# Redesigning a nanobody against a crab autophagy-related protein

The target was an autophagy-related protein from crabs (Eubrachyura), or possibly one domain of it. The nanobody's site was a largely helical surface bordered by strand and loop residues.

Target sequence: MKGYSRRWEFSDQHTVEERKGLARRMKRHQPGNVPVVLGRAAQCRVGTYQELRVSAPGHMSLAQLHLALRTRIEVNPRHSIIFFIGNTLAPVTCTLASLYHNHANTDHFLYVTFCEENFQG

Starting nanobody: QVQLVESGGGLVRPGGSLRLSCAASGSTGDIYLMGWYRQAPGKQRELVARISDDGITRYADSVKGRFTISRDNAKNAVYLQMNSLKPEDTAVYYCNASIVRAGITEYWGQGTQVTVSS

The predicted pose of the binder on its target:
């Protein structure tokens, strides 16, 4: 399965150095959390552009993160949700700490795309 | 709650100078980035200048050499010295601050009009 690409407003509007500074400060305020940029994939046929910048406990799974953010992200409850990091499918049972360790961007953020729709399989 | 209050806008002739000020008040916490954006009629809002709490600056190419951003961390204030003003600088100027707590929150001022005209 191919990953989803998208433009990130966060990286378009901030230099790498500014983003590193933000990540460092987020980690200082909440040790044990990971800084995440979460956004709807541009290739989704459902929904509108969404991008959030959050700090979440590393022990959380993506499933738990989704539930915690459910009211803030526009997700149709009748649709399935899938997550990608770049071209890599991220199983919802993975913890944020594991995903961060393996996939954090050079700016020290974890960039996660989501899409809620039926894929033709 | 954070409020950003701008001051210093006005009408000035080409070649003149203005100094914008913006102070943050309320539950400010850590303010990492403070800066100025502007929006002219019919154009998108654009970054003018931004400064971090440790003094790292960024300027739009169109203002480099003419505008200087500075910051007073004790007062949670940011300043924009605008010299050699041109009619193209006419816009509403907005103060912006990025505050880090459990996440990143951006706050915006109400804007102050700068008009450069004969």
């Amino acid at each position: 399965m191919k990953g989803y690409s998208r433009r990130w407003e966060f990286s378009d509007q901030h230099t790498v150095e500014e983003r590193k500074g933000l990540a460092r400060r987020m980690k200082r305020h909440q040790p044990g959390n990971v800084p995440v940029v979460l956004g709807r994939a541009a290739q989704c046929r459902v929904g509108t552009y969404q991008e959030l910048r959050v700090s979440a406990p590393g022990h959380m799974s993506l499933a738990q993160l989704h539930l915690a953010l459910r009211t803030r992200i526009e997700v149709n409850p009748r649709h399935s949700i899938i997550f990608f990091i770049g071209n890599t499918l991220a199983p919802v049972t993975c913890t944020l700490a594991s995903l961060y360790h393996n996939h954090a961007n050079t700016d020290h953020f974890l960039y996660v795309t989501f899409c809620e729709e039926n894929f033709q399989g | 709650q954070v409020q950003l209050v701008e001051s210093g806008g006005g009408l000035v002739r080409p070649g003149g100078s203005l100094r914008l000020s913006c102070a943050a008040s309320g539950s400010t916490g850590d303010i990492y980035l403070m800066g100025w954006y502007r929006q002219a009629p019919g154009k998108q809002r654009e970054l003018v200048a931004r400064i971090s709490d440790d003094g790292i600056t960024r300027y739009a190419d169109s203002v480099k050499g003419r505008f200087t951003i500075s910051r007073d961390n004790a007062k949670n204030a940011v300043y924009l010295q605008m010299n050699s003003l041109k009619p193209e600088d006419t816009a509403v100027y907005y103060c912006n601050a990025s505050i880090v707590r459990a996440g990143i929150t951006e706050y915006w001022g109400q804007g102050t009009q700068v008009t450069v005209s004969s």

All structures and binding effects described here were predicted by computation, and none was measured in a laboratory. Residues are numbered sequentially along each chain, without an antibody numbering scheme.

In the starting model, the nanobody's CDR1 loop rested Tyr32 and Leu33 on a target helix. In CDR2, Arg50 and Asp53 formed salt bridges with target Glu18 and Arg25, respectively. CDR3 supplied hydrophobic contacts through Val100 and Ile104. Each trial was compared with the best design so far, called the current lead.

## Trial 1: alanine 102 to phenylalanine

Changing alanine 102 to phenylalanine was predicted to weaken binding. This CDR3 alanine only grazed target Met26, Gln30 and Ser55, and the variant could not be placed reliably. A lightly engaged position may still lack room for a ring.

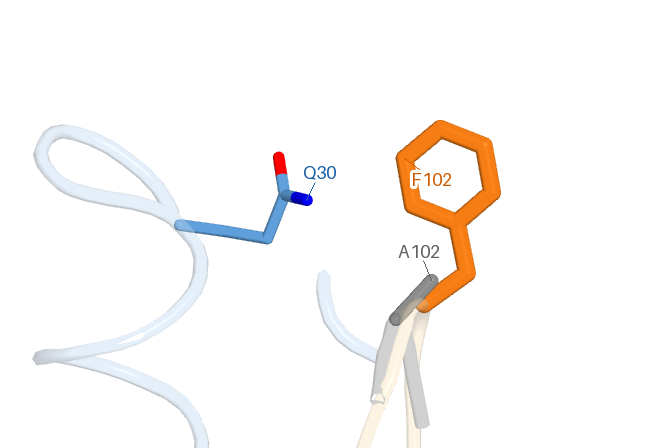
Alanine 102 (gray) to phenylalanine (orange), with target Gln30 in blue. Only one of the repeated predictions is pictured each time, with dashes for its possible hydrogen bonds; only those that persist from model to model count as bonds in the text.

## Trial 2: tyrosine 32 to asparagine

For predicted binding, tyrosine 32 to asparagine was detrimental. The tyrosine lay across target Glu18, Gly21, Leu22 and Arg25, and no dependable pose emerged without it. Glycine leaves a shallow hollow on a helix, which a flat ring probably covered better than a short amide could.

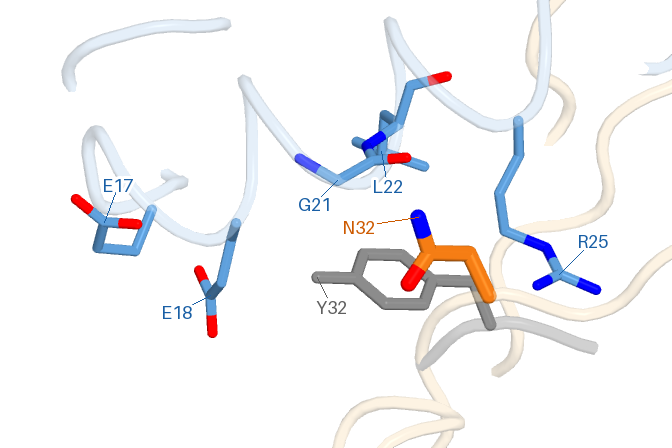
Tyrosine 32 to asparagine, with target Glu18, Gly21, Leu22 and Arg25.

## Trial 3: arginine 50 to tyrosine and alanine 102 to tyrosine

With arginine 50 to tyrosine and alanine 102 to tyrosine, the prediction was weaker binding than the current lead. Arg50 had paired with target Glu18 and hydrogen-bonded to the Gln13 backbone, whereas Ala102 made little contact. The variant's placement was uncertain, and lost charge, added bulk or both could have been responsible.

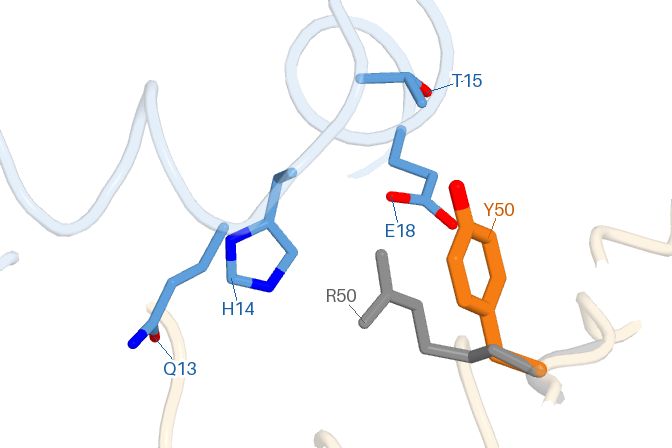
Arginine 50 to tyrosine, overlaid on the earlier pose, with target Gln13, His14, Thr15 and Glu18.

## Trial 4: aspartate 30 to leucine and tyrosine 32 to histidine

The modelled interaction suffered badly when aspartate 30 to leucine was combined with tyrosine 32 to histidine. No convincing complex emerged. Since Asp30 in CDR1 only brushed target His29, losing the tyrosine's packing seemed the likelier cause, although neither change was tested alone.

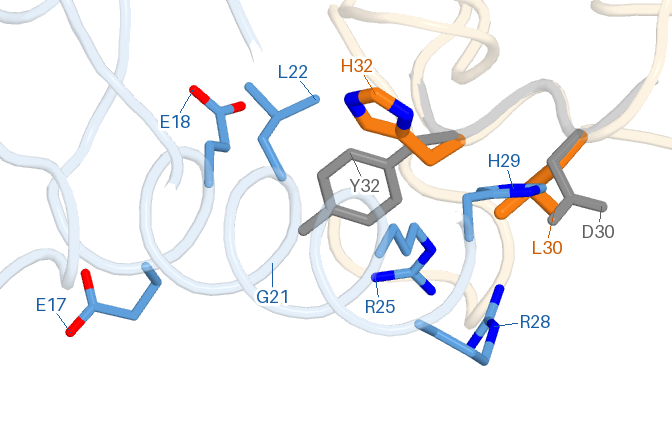
Aspartate 30 to leucine and tyrosine 32 to histidine, overlaid on the earlier pose, with target Glu18, Leu22, Arg25 and His29.

## Trial 5: arginine 101 to serine

Against the current lead, the predicted outcome of arginine 101 to serine was a wash. Either side chain at this CDR3 position merely skimmed target His29, suggesting that the arginine's charge contributed little.

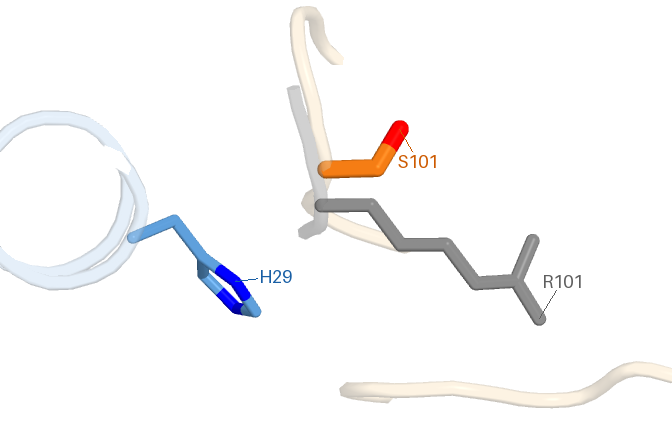
Arginine 101 to serine, with target His29.

## Trial 6: aspartate 30 to glutamate

Aspartate 30 to glutamate had essentially no effect on predicted binding. Where aspartate had brushed target His29, the longer glutamate formed a salt bridge with target Arg28. Exposed charge pairs compete with water, which may explain the lack of benefit. The starting design remained the current lead.

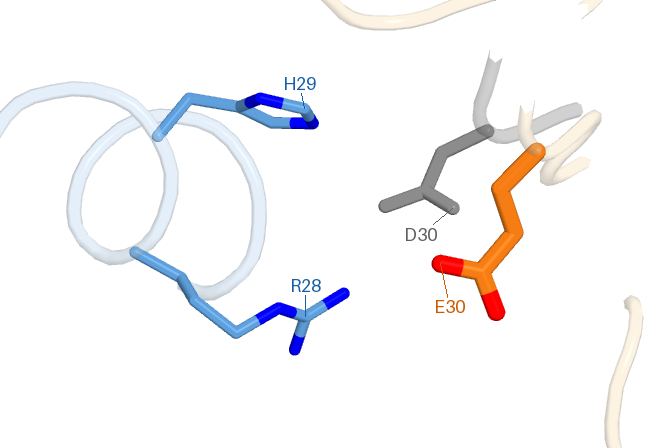
Aspartate 30 to glutamate, with target Arg28 and His29.

## Trial 7: arginine 101 to tryptophan

For computed binding, arginine 101 to tryptophan was beneficial, and the change was kept. The ring only grazed target His29 and Ser55, so its own contacts did not explain the gain.

The effect may have been indirect. Nanobody Tyr37 now met target Gln13, Arg45 formed a salt bridge with target Glu9, and Arg50 hydrogen-bonded to target His14. Meanwhile, nanobody Ile104 left target Phe10, Leu22 and Met26.

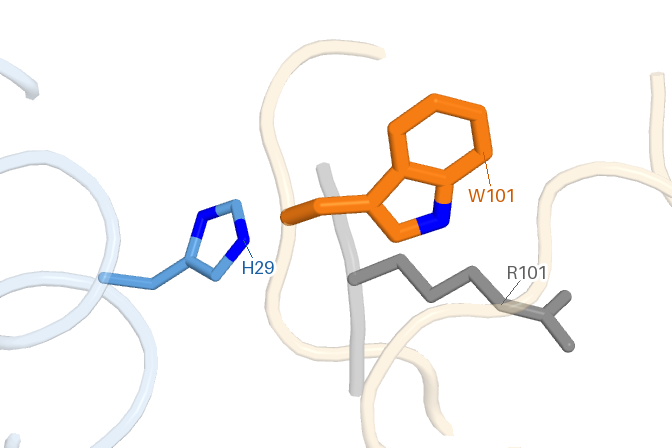
Arginine 101 to tryptophan, with target His29.

## Trial 8: aspartate 53 to glutamine

With aspartate 53 to glutamine, the prediction was improved binding, and Gln53 joined Trp101 in the current lead. The salt bridge to target Arg25 disappeared, and the glutamine found no lasting partner.

However, nanobody Tyr32 gained a hydrogen bond to that arginine, Arg45 gained a backbone hydrogen bond with target Gln13, and Ile104 reached target Leu69. Some packing against target Thr15, Glu18 and Gly21 was lost. Releasing a charge pair may have let its neighbors settle more favorably.

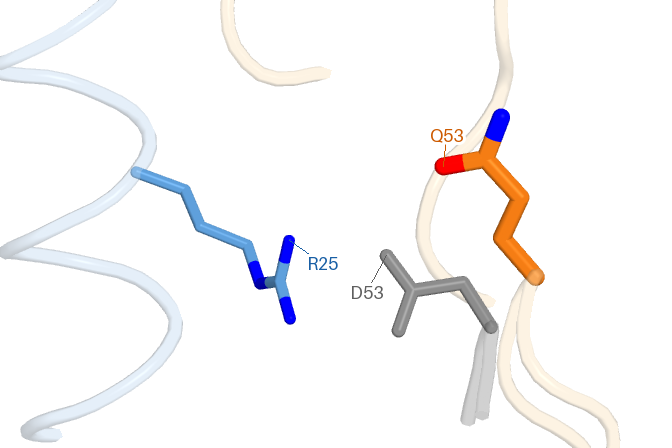
Aspartate 53 to glutamine, with target Arg25.

## Trial 9: tryptophan 101 to glutamine

The predicted interaction suffered with tryptophan 101 to glutamine. By now the tryptophan rested against target His29, which glutamine scarcely reached. The nanobody shifted, bringing its Asp30 to target Arg25 and His29. Nanobody Tyr32 lost its hydrogen bond, Tyr37 its packing and Arg45 its salt bridge, apparently a poor exchange.

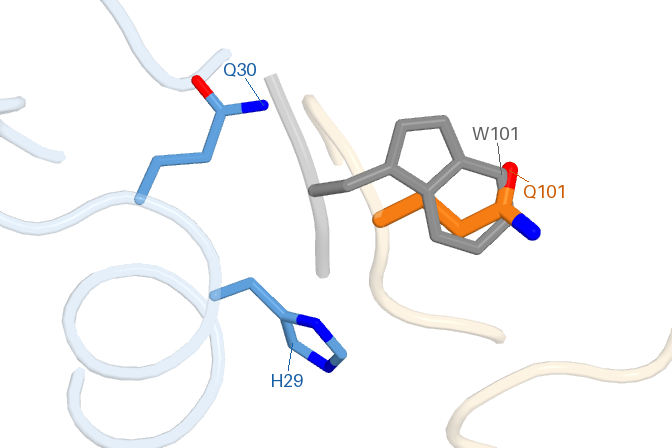
Tryptophan 101 to glutamine, with target His29 and Gln30.

## Trial 10: isoleucine 104 to proline

Compared with the current lead, isoleucine 104 to proline was a large predicted loss. The isoleucine had leaned on target Leu69, and the variant had no trustworthy pose. Proline restricts the backbone, perhaps in a way this version of CDR3 could not accommodate.

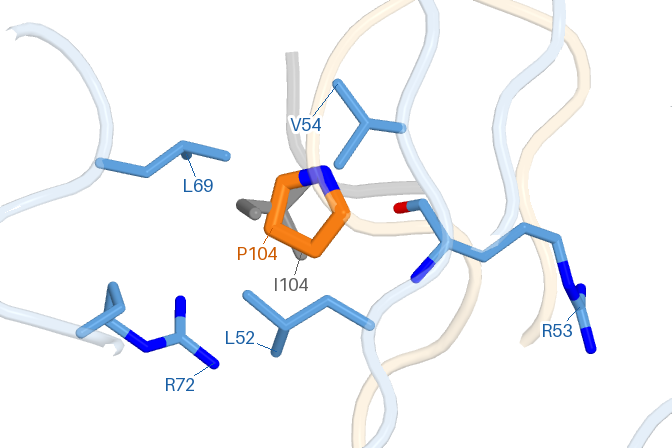
Isoleucine 104 to proline, overlaid on the earlier pose, with target Val54, Leu69 and Arg72.

## Trial 11: serine 98 to leucine

Serine 98 to leucine greatly weakened predicted binding. This CDR3 serine had hydrogen-bonded to target Arg53, and the variant could not be positioned with confidence. A leucine side chain cannot make that bond and may also have crowded the interface.

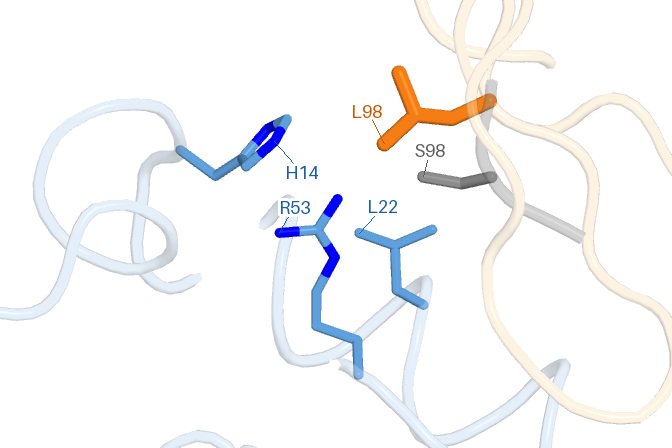
Serine 98 to leucine, with target His14, Leu22 and Arg53.

## Trial 12: arginine 50 to tyrosine

For modelled binding, arginine 50 to tyrosine alone was strongly detrimental. The arginine had linked the target's Gln13 backbone, His14 and Glu18, and its replacement left the pose unresolved. A neutral phenol probably could not substitute for a positive group that donates hydrogen bonds in several directions.

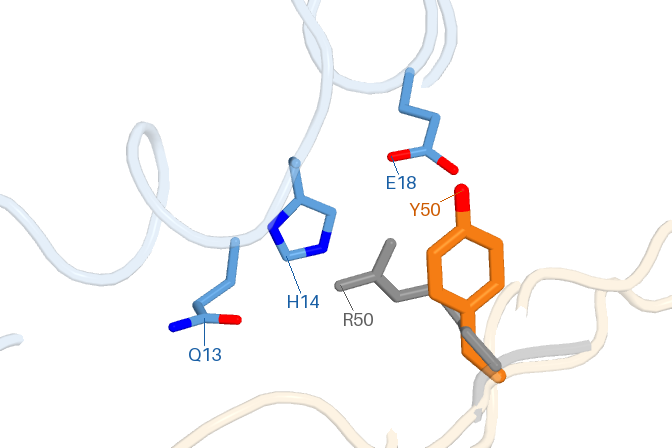
Arginine 50 to tyrosine, overlaid on the earlier pose, with target Gln13, His14 and Glu18.

## Trial 13: tyrosine 32 to tryptophan

With tyrosine 32 to tryptophan, the prediction was much weaker binding than the current lead. Tryptophan still lay against target Leu22 and Arg25 but lacked the hydrogen bond to Arg25. A new bond from nanobody Asp30 to target His29 did not compensate. Tyrosine's particular shape or hydroxyl seemed to matter beyond simply being aromatic.

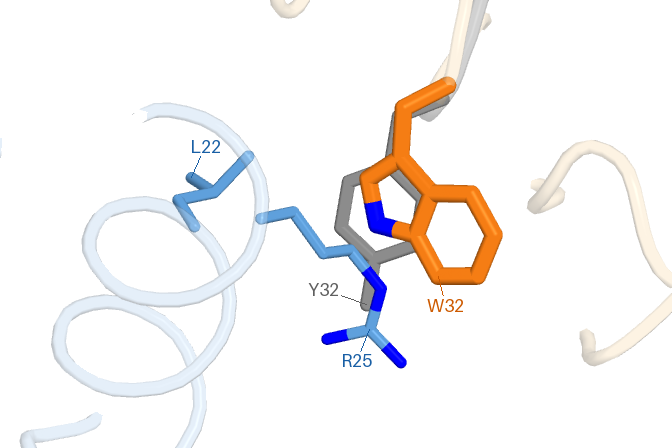
Tyrosine 32 to tryptophan, with target Leu22 and Arg25.

## Trial 14: tryptophan 101 to glutamine and isoleucine 104 to proline

The computed interaction benefited from tryptophan 101 to glutamine together with isoleucine 104 to proline, and both were carried forward. Gln101 gave up packing on target His29 and lightly touched Gln30 and Ser55, while Pro104 met target Arg72 in place of Leu69.

Nanobody Tyr32 regained target Gly21 but lost its bond to Arg25. Nanobody Arg58 engaged target Thr15 and the Gln13 backbone, while framework Arg45 and Leu47 lost backbone hydrogen bonds with that glutamine.

Each change alone had lowered predicted binding from the same lead, so the gain belonged to the pair. Perhaps the loop shape imposed by proline fitted only without the bulky tryptophan.

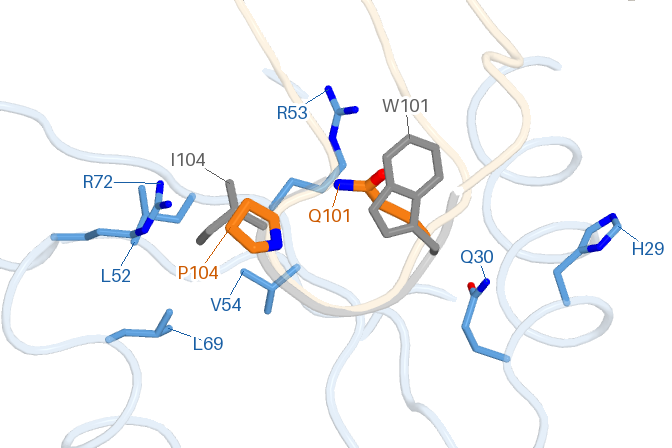
Tryptophan 101 to glutamine and isoleucine 104 to proline, with target His29, Gln30, Leu69 and Arg72.

## Trial 15: valine 100 to threonine and glutamate 106 to asparagine

Against the current lead, valine 100 to threonine with glutamate 106 to asparagine was a predicted loss. Threonine kept valine's contacts with target Arg25, Met26 and His29. Further along CDR3, Asn106 still touched target Arg53 but could not form glutamate's salt bridge.

Nanobody Ala102 gained packing on target Gln30, while Arg50 lost its hydrogen bond to target His14 and Arg58 its bond to target Gln13. Either the missing charge or the added polarity beside target Met26 could have been to blame.

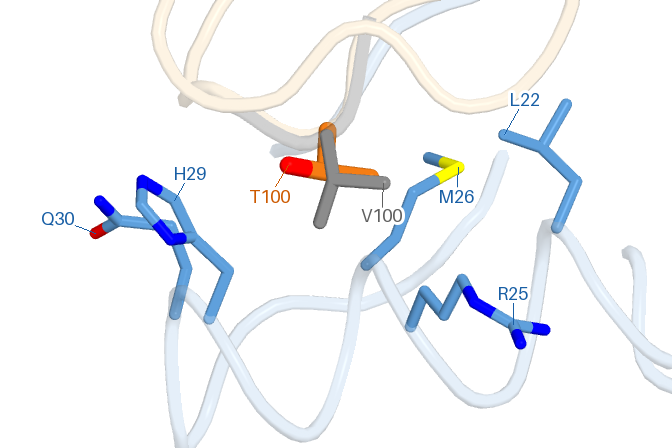
Valine 100 to threonine, with target Arg25, Met26 and His29.

## Trial 16: glycine 103 to leucine

Glycine 103 to leucine sharply weakened predicted binding. The backbone of this CDR3 glycine had hydrogen-bonded to the backbone of target Ser55, and the variant yielded no reliable complex. That close approach may have required glycine's small size or flexibility.

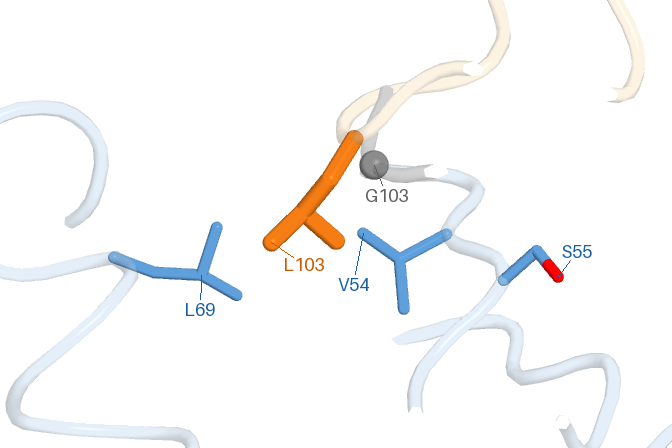
Glycine 103 to leucine, with target Val54, Ser55 and Leu69.

## The final design

The best design came from trial 14 and was predicted to bind far better than the start, with a confidently modelled interface. Its net changes were aspartate 53 to glutamine, arginine 101 to glutamine and isoleucine 104 to proline.

Final nanobody: QVQLVESGGGLVRPGGSLRLSCAASGSTGDIYLMGWYRQAPGKQRELVARISQDGITRYADSVKGRFTISRDNAKNAVYLQMNSLKPEDTAVYYCNASIVQAGPTEYWGQGTQVTVSS

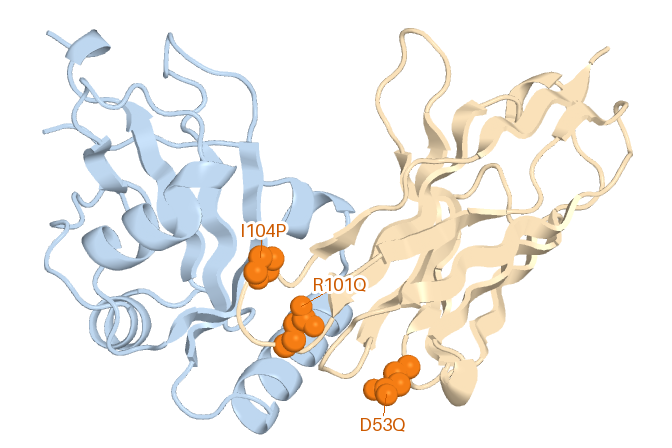
The final complex, with the target pale blue, the nanobody pale orange and side chains that differ from the start as orange spheres.

## What this target wants from a binder

Along the target helix, the predictions favored tyrosine at nanobody position 32, covering target Gly21, Leu22 and Arg25. They also favored arginine at 50, pairing with target Glu18 and bonding to Gln13 and His14. Nanobody Leu33, Arg58 and Val100 added packing, and Asp54 paired with target Arg25, though none of these was tested alone.

Along the target strand, the favored CDR3 offered a small polar Ser98 and an acidic Glu106 to target Arg53. Its Gly103 and Thr105 made backbone hydrogen bonds with target Ser55 and Arg53, respectively. Glutamine at nanobody position 101 and proline at 104 were favored as a pair, and neutral glutamine was preferred to aspartate at 53.

The predictions argued against replacing nanobody Tyr32 or Arg50, adding bulk at 98, 102 or 103, or assuming that every extra salt bridge helps.